Target, a tape measure protein (possibly a single domain) from an unclassified Pseudonocardia: MTLTGLYGSAQDAGDMMERLKRLSSNSPIEYQAYAKASQQLAYMGVKGQQAEDVLRNVGASITNAGGDSSAMERANDALLRMVNSGRVYASDLQQLS

Starting minibinder, 69 residues: SEEEVERLVQRLALRYVGHVLGKEQKGEKVSFSLESLKAYFAGENPPDEILERAFEDAKELLEAIREPQ

Predicted starting complex, target first:
């Protein structure tokens, strides 16, 4: 699902993409990692300025600890687990066993 | 609705993690605990069960953020 679909408007999604570009330009964390995180936040209903604030603080914590995009990818895995917490499918359980 | 409850729990967890990390970035003291989470949301009065679930989600997210590599 695209950011436009999750936001319900091309303008709101475009505004968020500009926020993500600003976050990545001030950080060793790449735009793609921020964009993936933003999609997970949008699935959970966290959008716009609220999403930017969360991502800024998470990204700053990662970079203050010496991390980069691979540390953000681990945070994205945790976000994905949160999105799916009530939606575990039988095929997913079979993969884990 | 069960989906709305899950989304509320997730939103509270995200807000709390962002709050804790933001305070740490500014060099301010902040506890990461169920008690401090309850205090942070005291004006909103969520049920204790919701707050407890939000804390567990916040703990998992924060652990993932802080793993070294």
């Amino acid at each position: 699902m695209t950011l436009t679909g999750l936001y319900g408007s091309a303008q709101d999604a475009g505004d968020m993409m500009e926020r993500l570009k600003r976050l990545s330009s001030n950080s060793p964390i790449e735009y793609q990692a921020y964009a993936k995180a933003s999609q997970q936040l949008a699935y959970m209903g966290v959008k716009g300025q609220q999403a930017e604030d969360v991502l800024r603080n998470v990204g700053a914590s990662i970079t203050n600890a010496g991390g980069d995009s691979s540390a953000m990818e681990r945070a994205n895995d945790a976000l994905l687990r949160m999105v799916n917490s009530g939606r575990v499918y039988a095929s997913d359980l079979q993969q884990l066993s | 609705s069960e989906e709305e409850v899950e989304r509320l729990v997730q939103r509270l967890a995200l807000r709390y993690v962002g709050h804790v990390l933001g305070k740490e970035q500014k060099g301010e003291k902040v506890s990461f605990s169920l008690e401090s989470l309850k205090a942070y949301f005291a004006g909103e009065n969520p049920p204790d069960e919701i707050l407890e679930r939000a804390f567990e989600d916040a703990k998992e997210l924060l652990e993932a953020i802080r793993e070294p590599q």

The site was largely helical. Binder helix 1 ran past the target's Leu41, Met44, Asn57, Val58 and Ser61, helix 3 met its Val58, Leu79 and Met82, and the tail reached its Arg74. All structures and outcomes here are predictions, with no measured affinities behind them.

Round 1 tried G18A+L21H in helix 1. The backbone of Gly18 had hydrogen-bonded to target Asn57, and Leu21 had rested on target Asn57, Val58 and Ser61. Predicted affinity decreased sharply, and no reliable binding mode emerged. Polar histidine may suit Val58 poorly, though the two effects could not be separated.

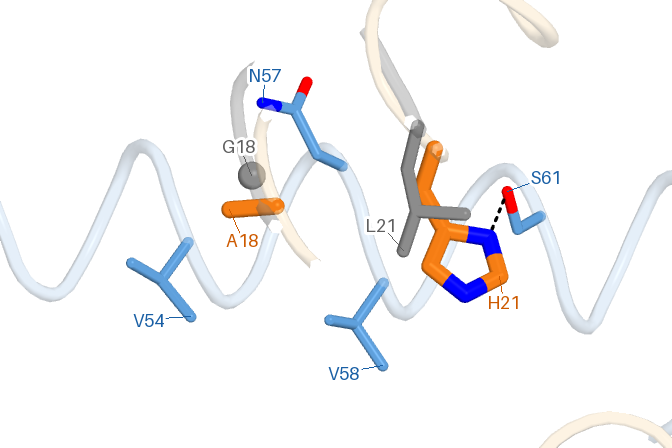
G18A+L21H near target Val54, Asn57, Val58 and Ser61, with old side chains gray, new ones orange and target residues blue. Each close-up shows one of several predicted models, with close polar atoms joined by dashes; the description keeps to bonds found in a majority of the models.

Round 2 made G22L, at a glycine that only grazed target Asn57. The variant underperformed the starting design in silico and could not be placed with confidence. There may have been too little room for leucine.

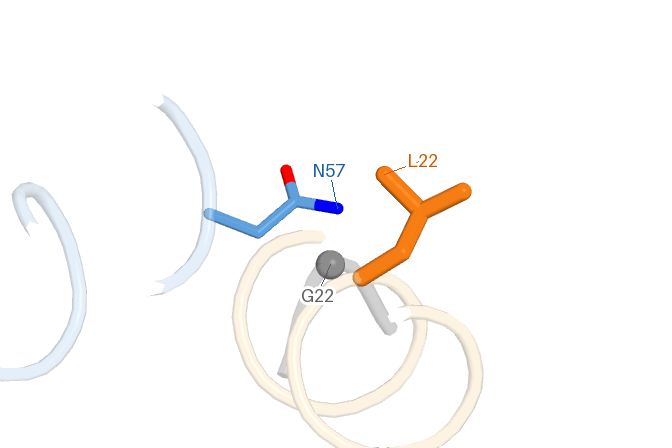
G22L beside target Asn57.

In round 3, Q10R replaced a glutamine that lay against target Met44 and Met82 and hydrogen-bonded to the latter's backbone. This was expected to reduce affinity. The pose was uncertain, but arginine's broad tip may have fitted poorly between the methionines.

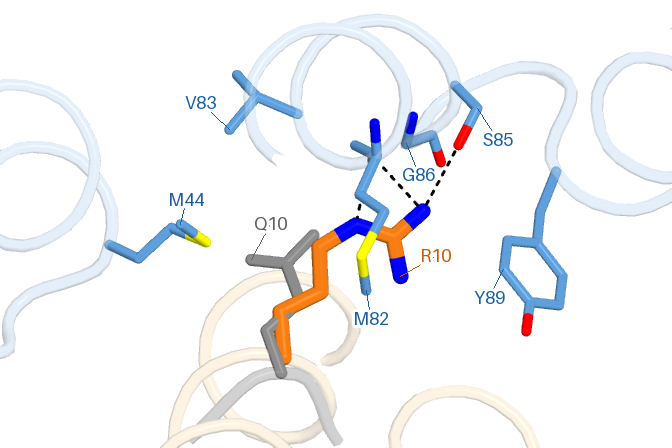
Q10R near target Met44, Met82 and Val83.

Round 4 combined R7A+L21D. Arg7 had brushed target Tyr43, Met44 and Val83, while Leu21 covered target Val58 and its neighbors. Predicted affinity fell steeply, leaving no trustworthy pose. Burying aspartate against valine would be costly, although R7A may have contributed.

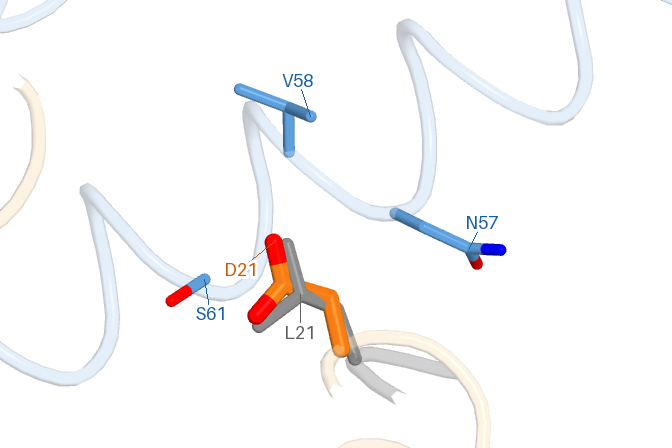
L21D facing target Asn57, Val58 and Ser61.

Round 5 tested R7Q+R15N, at arginines that skimmed the target, Arg7 near Tyr43, Met44 and Val83, and Arg15 near Gln50. The pair underperformed in silico, with no dependable placement. Such marginal contacts did not explain the loss.

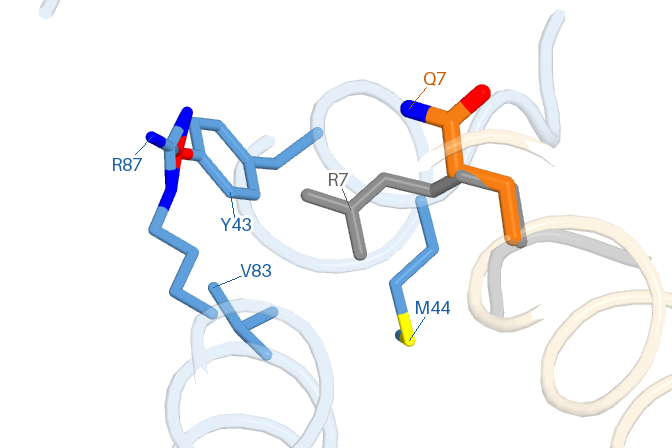
R7Q near target Tyr43, Met44, Val83 and Arg87.

Round 6 made G18N, where glycine had offered only a backbone hydrogen bond to target Asn57. Predicted affinity increased greatly, and this became the running best. Asn18 kept that bond, added another to Asn57 and packed against target Val54. Its small amide probably filled empty space while satisfying a polar neighbor. Elsewhere, binder Glu6 reached target Gly86, Arg11 bonded to the backbone of target Met44, and Leu61 met target Ala75.

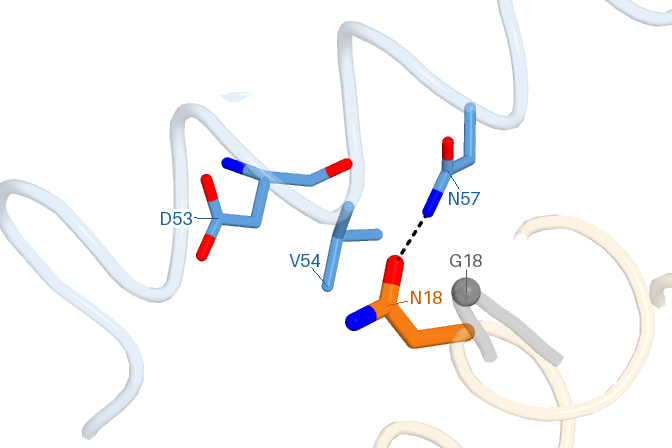
G18N beside target Asp53, Val54 and Asn57.

Round 7 introduced L61S in helix 3, where leucine had sat on target Ala75 and Leu79. Against the running best, it was expected to reduce affinity considerably. The serine still touched Leu79 but lost Ala75, and binder contacts with target Gly86 and Met82 lapsed. Despite new packing by binder Leu14 and Ile65, the small polar side chain probably left this nonpolar patch underfilled.

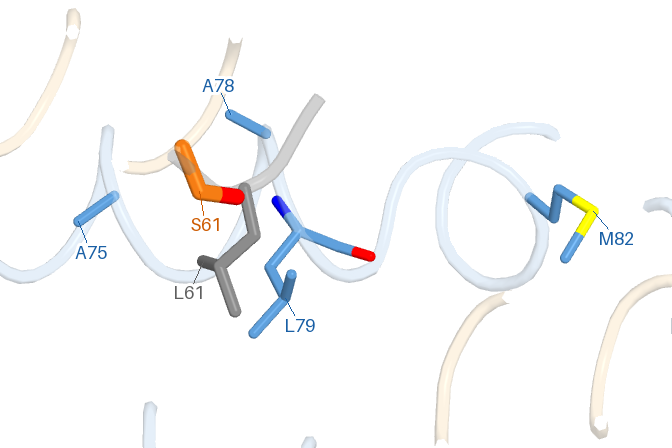
L61S facing target Ala75, Ala78, Leu79 and Met82.

Round 8 paired E6D+L61R, changing the residues against target Gly86 and the Ala75/Leu79 patch, respectively. The variant badly underperformed in silico, and its position on the target was unresolved. Charged arginine in a hydrophobic patch was the likelier cause, though it was not tested alone.

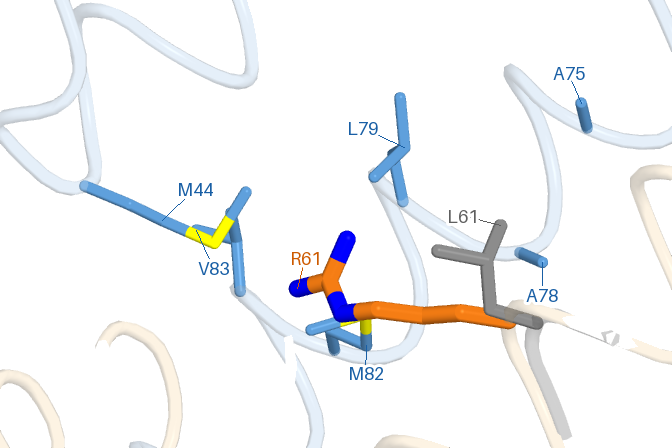
L61R, laid onto the earlier design's pose, near target Ala75, Leu79 and Met82.

Round 9 tried L21H+L61V, at the leucines covering target Asn57, Val58 and Ser61 and target Ala75 and Leu79. A large decrease in predicted affinity followed, without a credible pose. Histidine's polarity, valine's shorter reach or both could have been responsible.

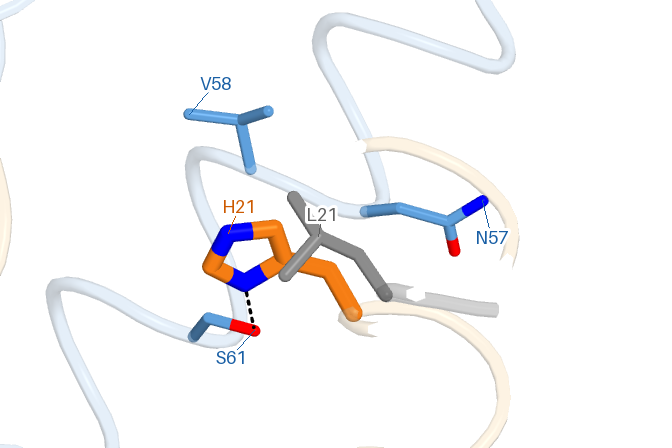
L21H facing target Asn57, Val58 and Ser61.

Round 10 brought Q10M+R53P. Gln10 had packed against target Met44, whereas Arg53 had no lasting target contact. Predicted affinity decreased. Met10 touched target Met44, Met82 and Val83, and Pro53 stayed clear of the target. The wider packing did not explain the loss; proline may have disturbed helix 3, or the glutamine's polar tip may have mattered.

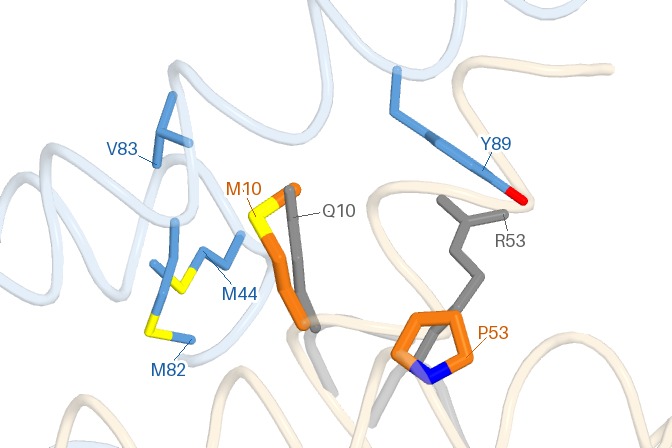
Q10M+R53P, shown with target Met44, Met82, Val83 and Tyr89.

Round 11 made E60Q, at a glutamate just touching target Ala78. Predicted affinity was essentially unchanged, and the substitution was not kept. Gln60 only grazed target Ala78 and Arg81, suggesting a tolerant edge position.

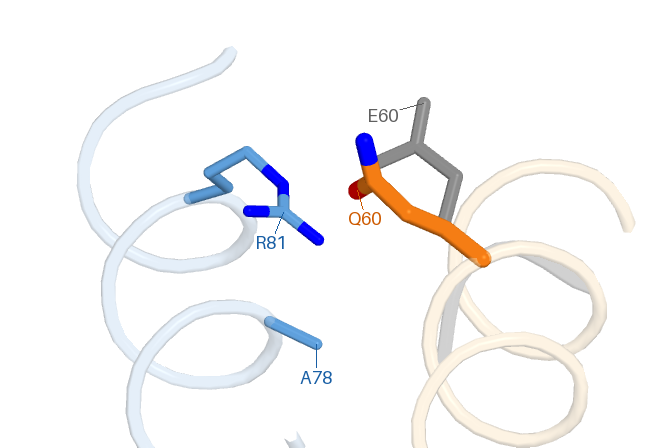
E60Q near target Ala78 and Arg81.

Round 12 tested R11D+Q69K. Arg11 had hydrogen-bonded to the backbone of target Met44, and Gln69 had lightly touched target Arg74. The variant matched the running best in silico without displacing it. Asp11 lost steady contact, while Lys69 formed a salt bridge with target Asp68. The loss and gain may have canceled.

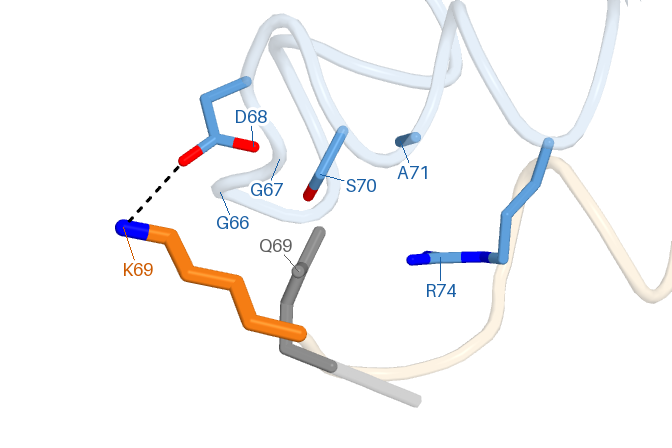
Q69K near target Asp68 and Arg74.

Round 13 combined Q25N+D57F. Gln25 had packed on target Ala60 and hydrogen-bonded to target Asn64, and binder Asp57 had lain against target Met82. The pair was expected to enhance affinity substantially and became the running best. Asn25 kept Ala60 but now bonded to both the backbone and side chain of target Asn57, while binder Asn18 lost its backbone bond to that residue. Phe57 packed on target Met82. A shorter amide may have suited Asn57, and an aromatic ring is a more natural partner for methionine than a carboxylate, but neither substitution was isolated.

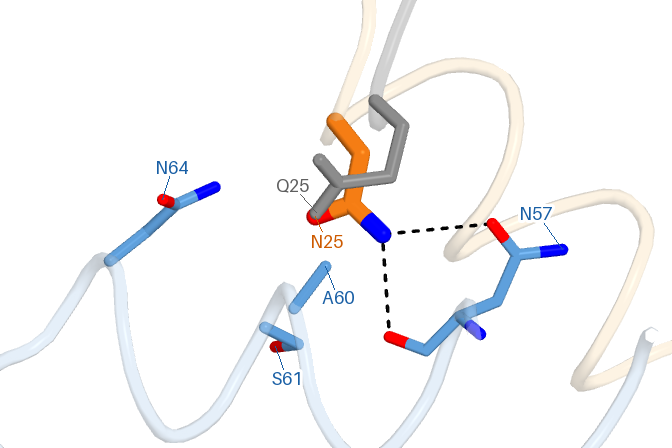
Q25N beside target Asn57, Ala60, Ser61 and Asn64.

Round 14 tried E6D+E60R. Glu6 had rested on target Gly86, and Glu60 by now formed a salt bridge with target Arg81. Predicted affinity held about level, so the running best stood. Asp6 merely skimmed target Gly86 and Arg87, and Arg60 only brushed target Ala78. Both original contacts appeared dispensable, perhaps because they were exposed to solvent.

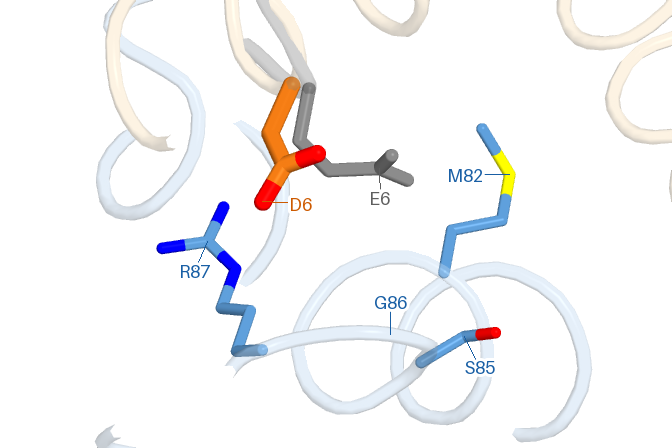
E6D near target Ser85, Gly86 and Arg87.

Round 15 made F57I+A64Y. Phe57 had covered target Met82, and Ala64 had met target Arg74 through packing and a backbone hydrogen bond. There was no clear change in silico, and the pair was dropped. Ile57 retained Met82, hinting that an aromatic ring was not essential. Tyr64 instead packed on target Ala78 and Arg81 and hydrogen-bonded to the latter, but lost binder contacts with target Arg74 and Ala75 may have offset this.

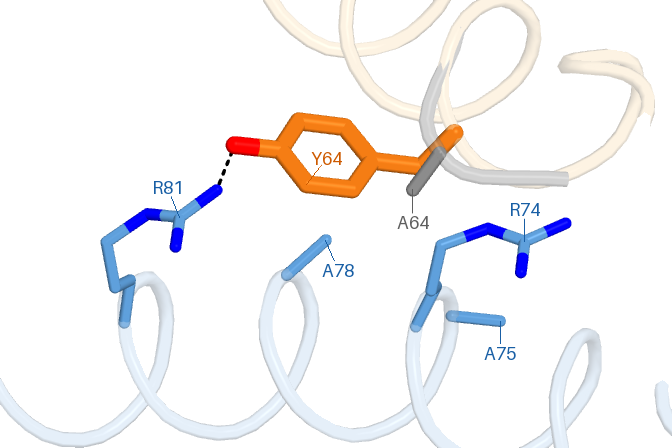
A64Y near target Arg74, Ala75, Ala78 and Arg81.

Round 16 introduced L14V+E67P. Leu14 had packed against target Leu41 and Met44, and Glu67 had formed a salt bridge with target Arg74. The variant outperformed the running best in silico and replaced it. Val14 kept both neighbors and added target Val54, Pro67 settled on target Ala65, and binder Arg11 gained packing on target Met44 and Val46. Valine may have seated helix 1 more snugly, or proline may have steadied the tail; their shares remained unknown.

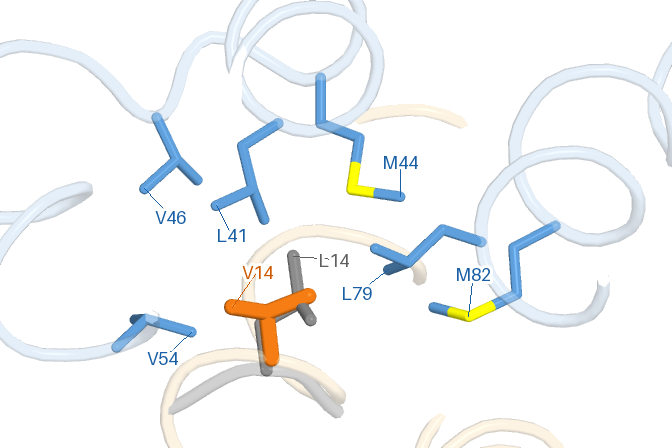
L14V among target Leu41, Met44, Val46 and Val54.

Round 17 tested Q10K+E24L. Gln10 had packed on target Met44 and Met82 and bonded to the Met82 backbone, while Glu24 made no steady contact. Predicted affinity barely moved, and neither substitution was retained. Lys10 preserved those contacts and added bonds to the backbones of target Val83 and Ser85; Leu24 stayed off the interface. Bonds lost from binder Glu6 and Arg11 may have balanced the gain. Positive charge alone therefore seemed not to explain the Q10R result.

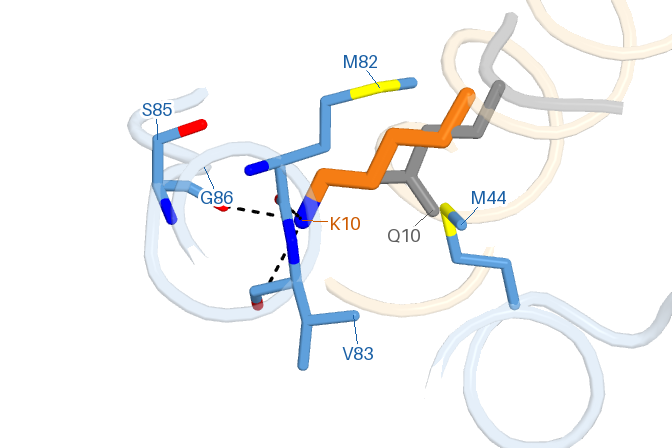
Q10K near target Met44, Met82, Val83 and Ser85.

The overall best came from round 16 and carried L14V+G18N+Q25N+D57F+E67P, with a confidently modelled interface and far higher predicted affinity than the start: SEEEVERLVQRLAVRYVNHVLGKENKGEKVSFSLESLKAYFAGENPPDEILERAFEFAKELLEAIRPPQ

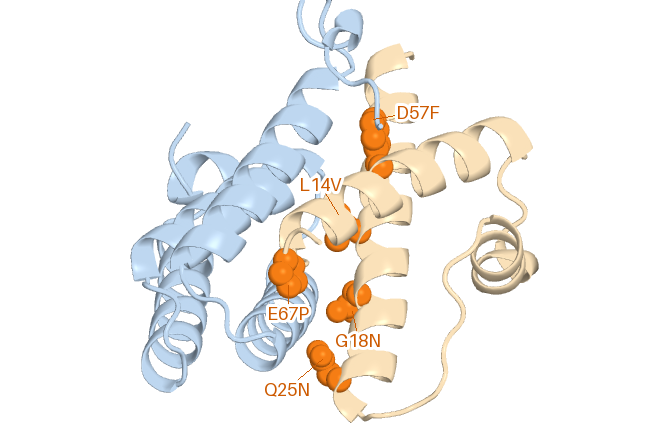
The final complex, with the target pale blue, the binder pale orange and side chains that differ from the start as orange spheres.

The predictions favored nonpolar packing along binder helices 1 and 3: leucine at 21 over target Val58, leucine at 61 over target Ala75 and Leu79, and Ile65 against target Val58 and Ile62. On evidence from paired substitutions, they also favored valine at 14 among target Leu41, Met44 and Val54, phenylalanine or isoleucine at 57 on target Met82, and proline at 67.

Target Asn57 was best served by short amides, most clearly asparagine at binder position 18, with another at 25. Position 10 suited a slender, polar-tipped side chain, glutamine or lysine, able to lie along the target's methionines and bond to its backbone. Binder positions 6 and 60 appeared tolerant, and added contacts alone did not ensure a predicted gain. The predictions argued against polar, charged or shorter residues at 21 and 61, leucine at 22, arginine at 10 and, less certainly, proline within helix 3 or removing Arg7 and Arg15 together.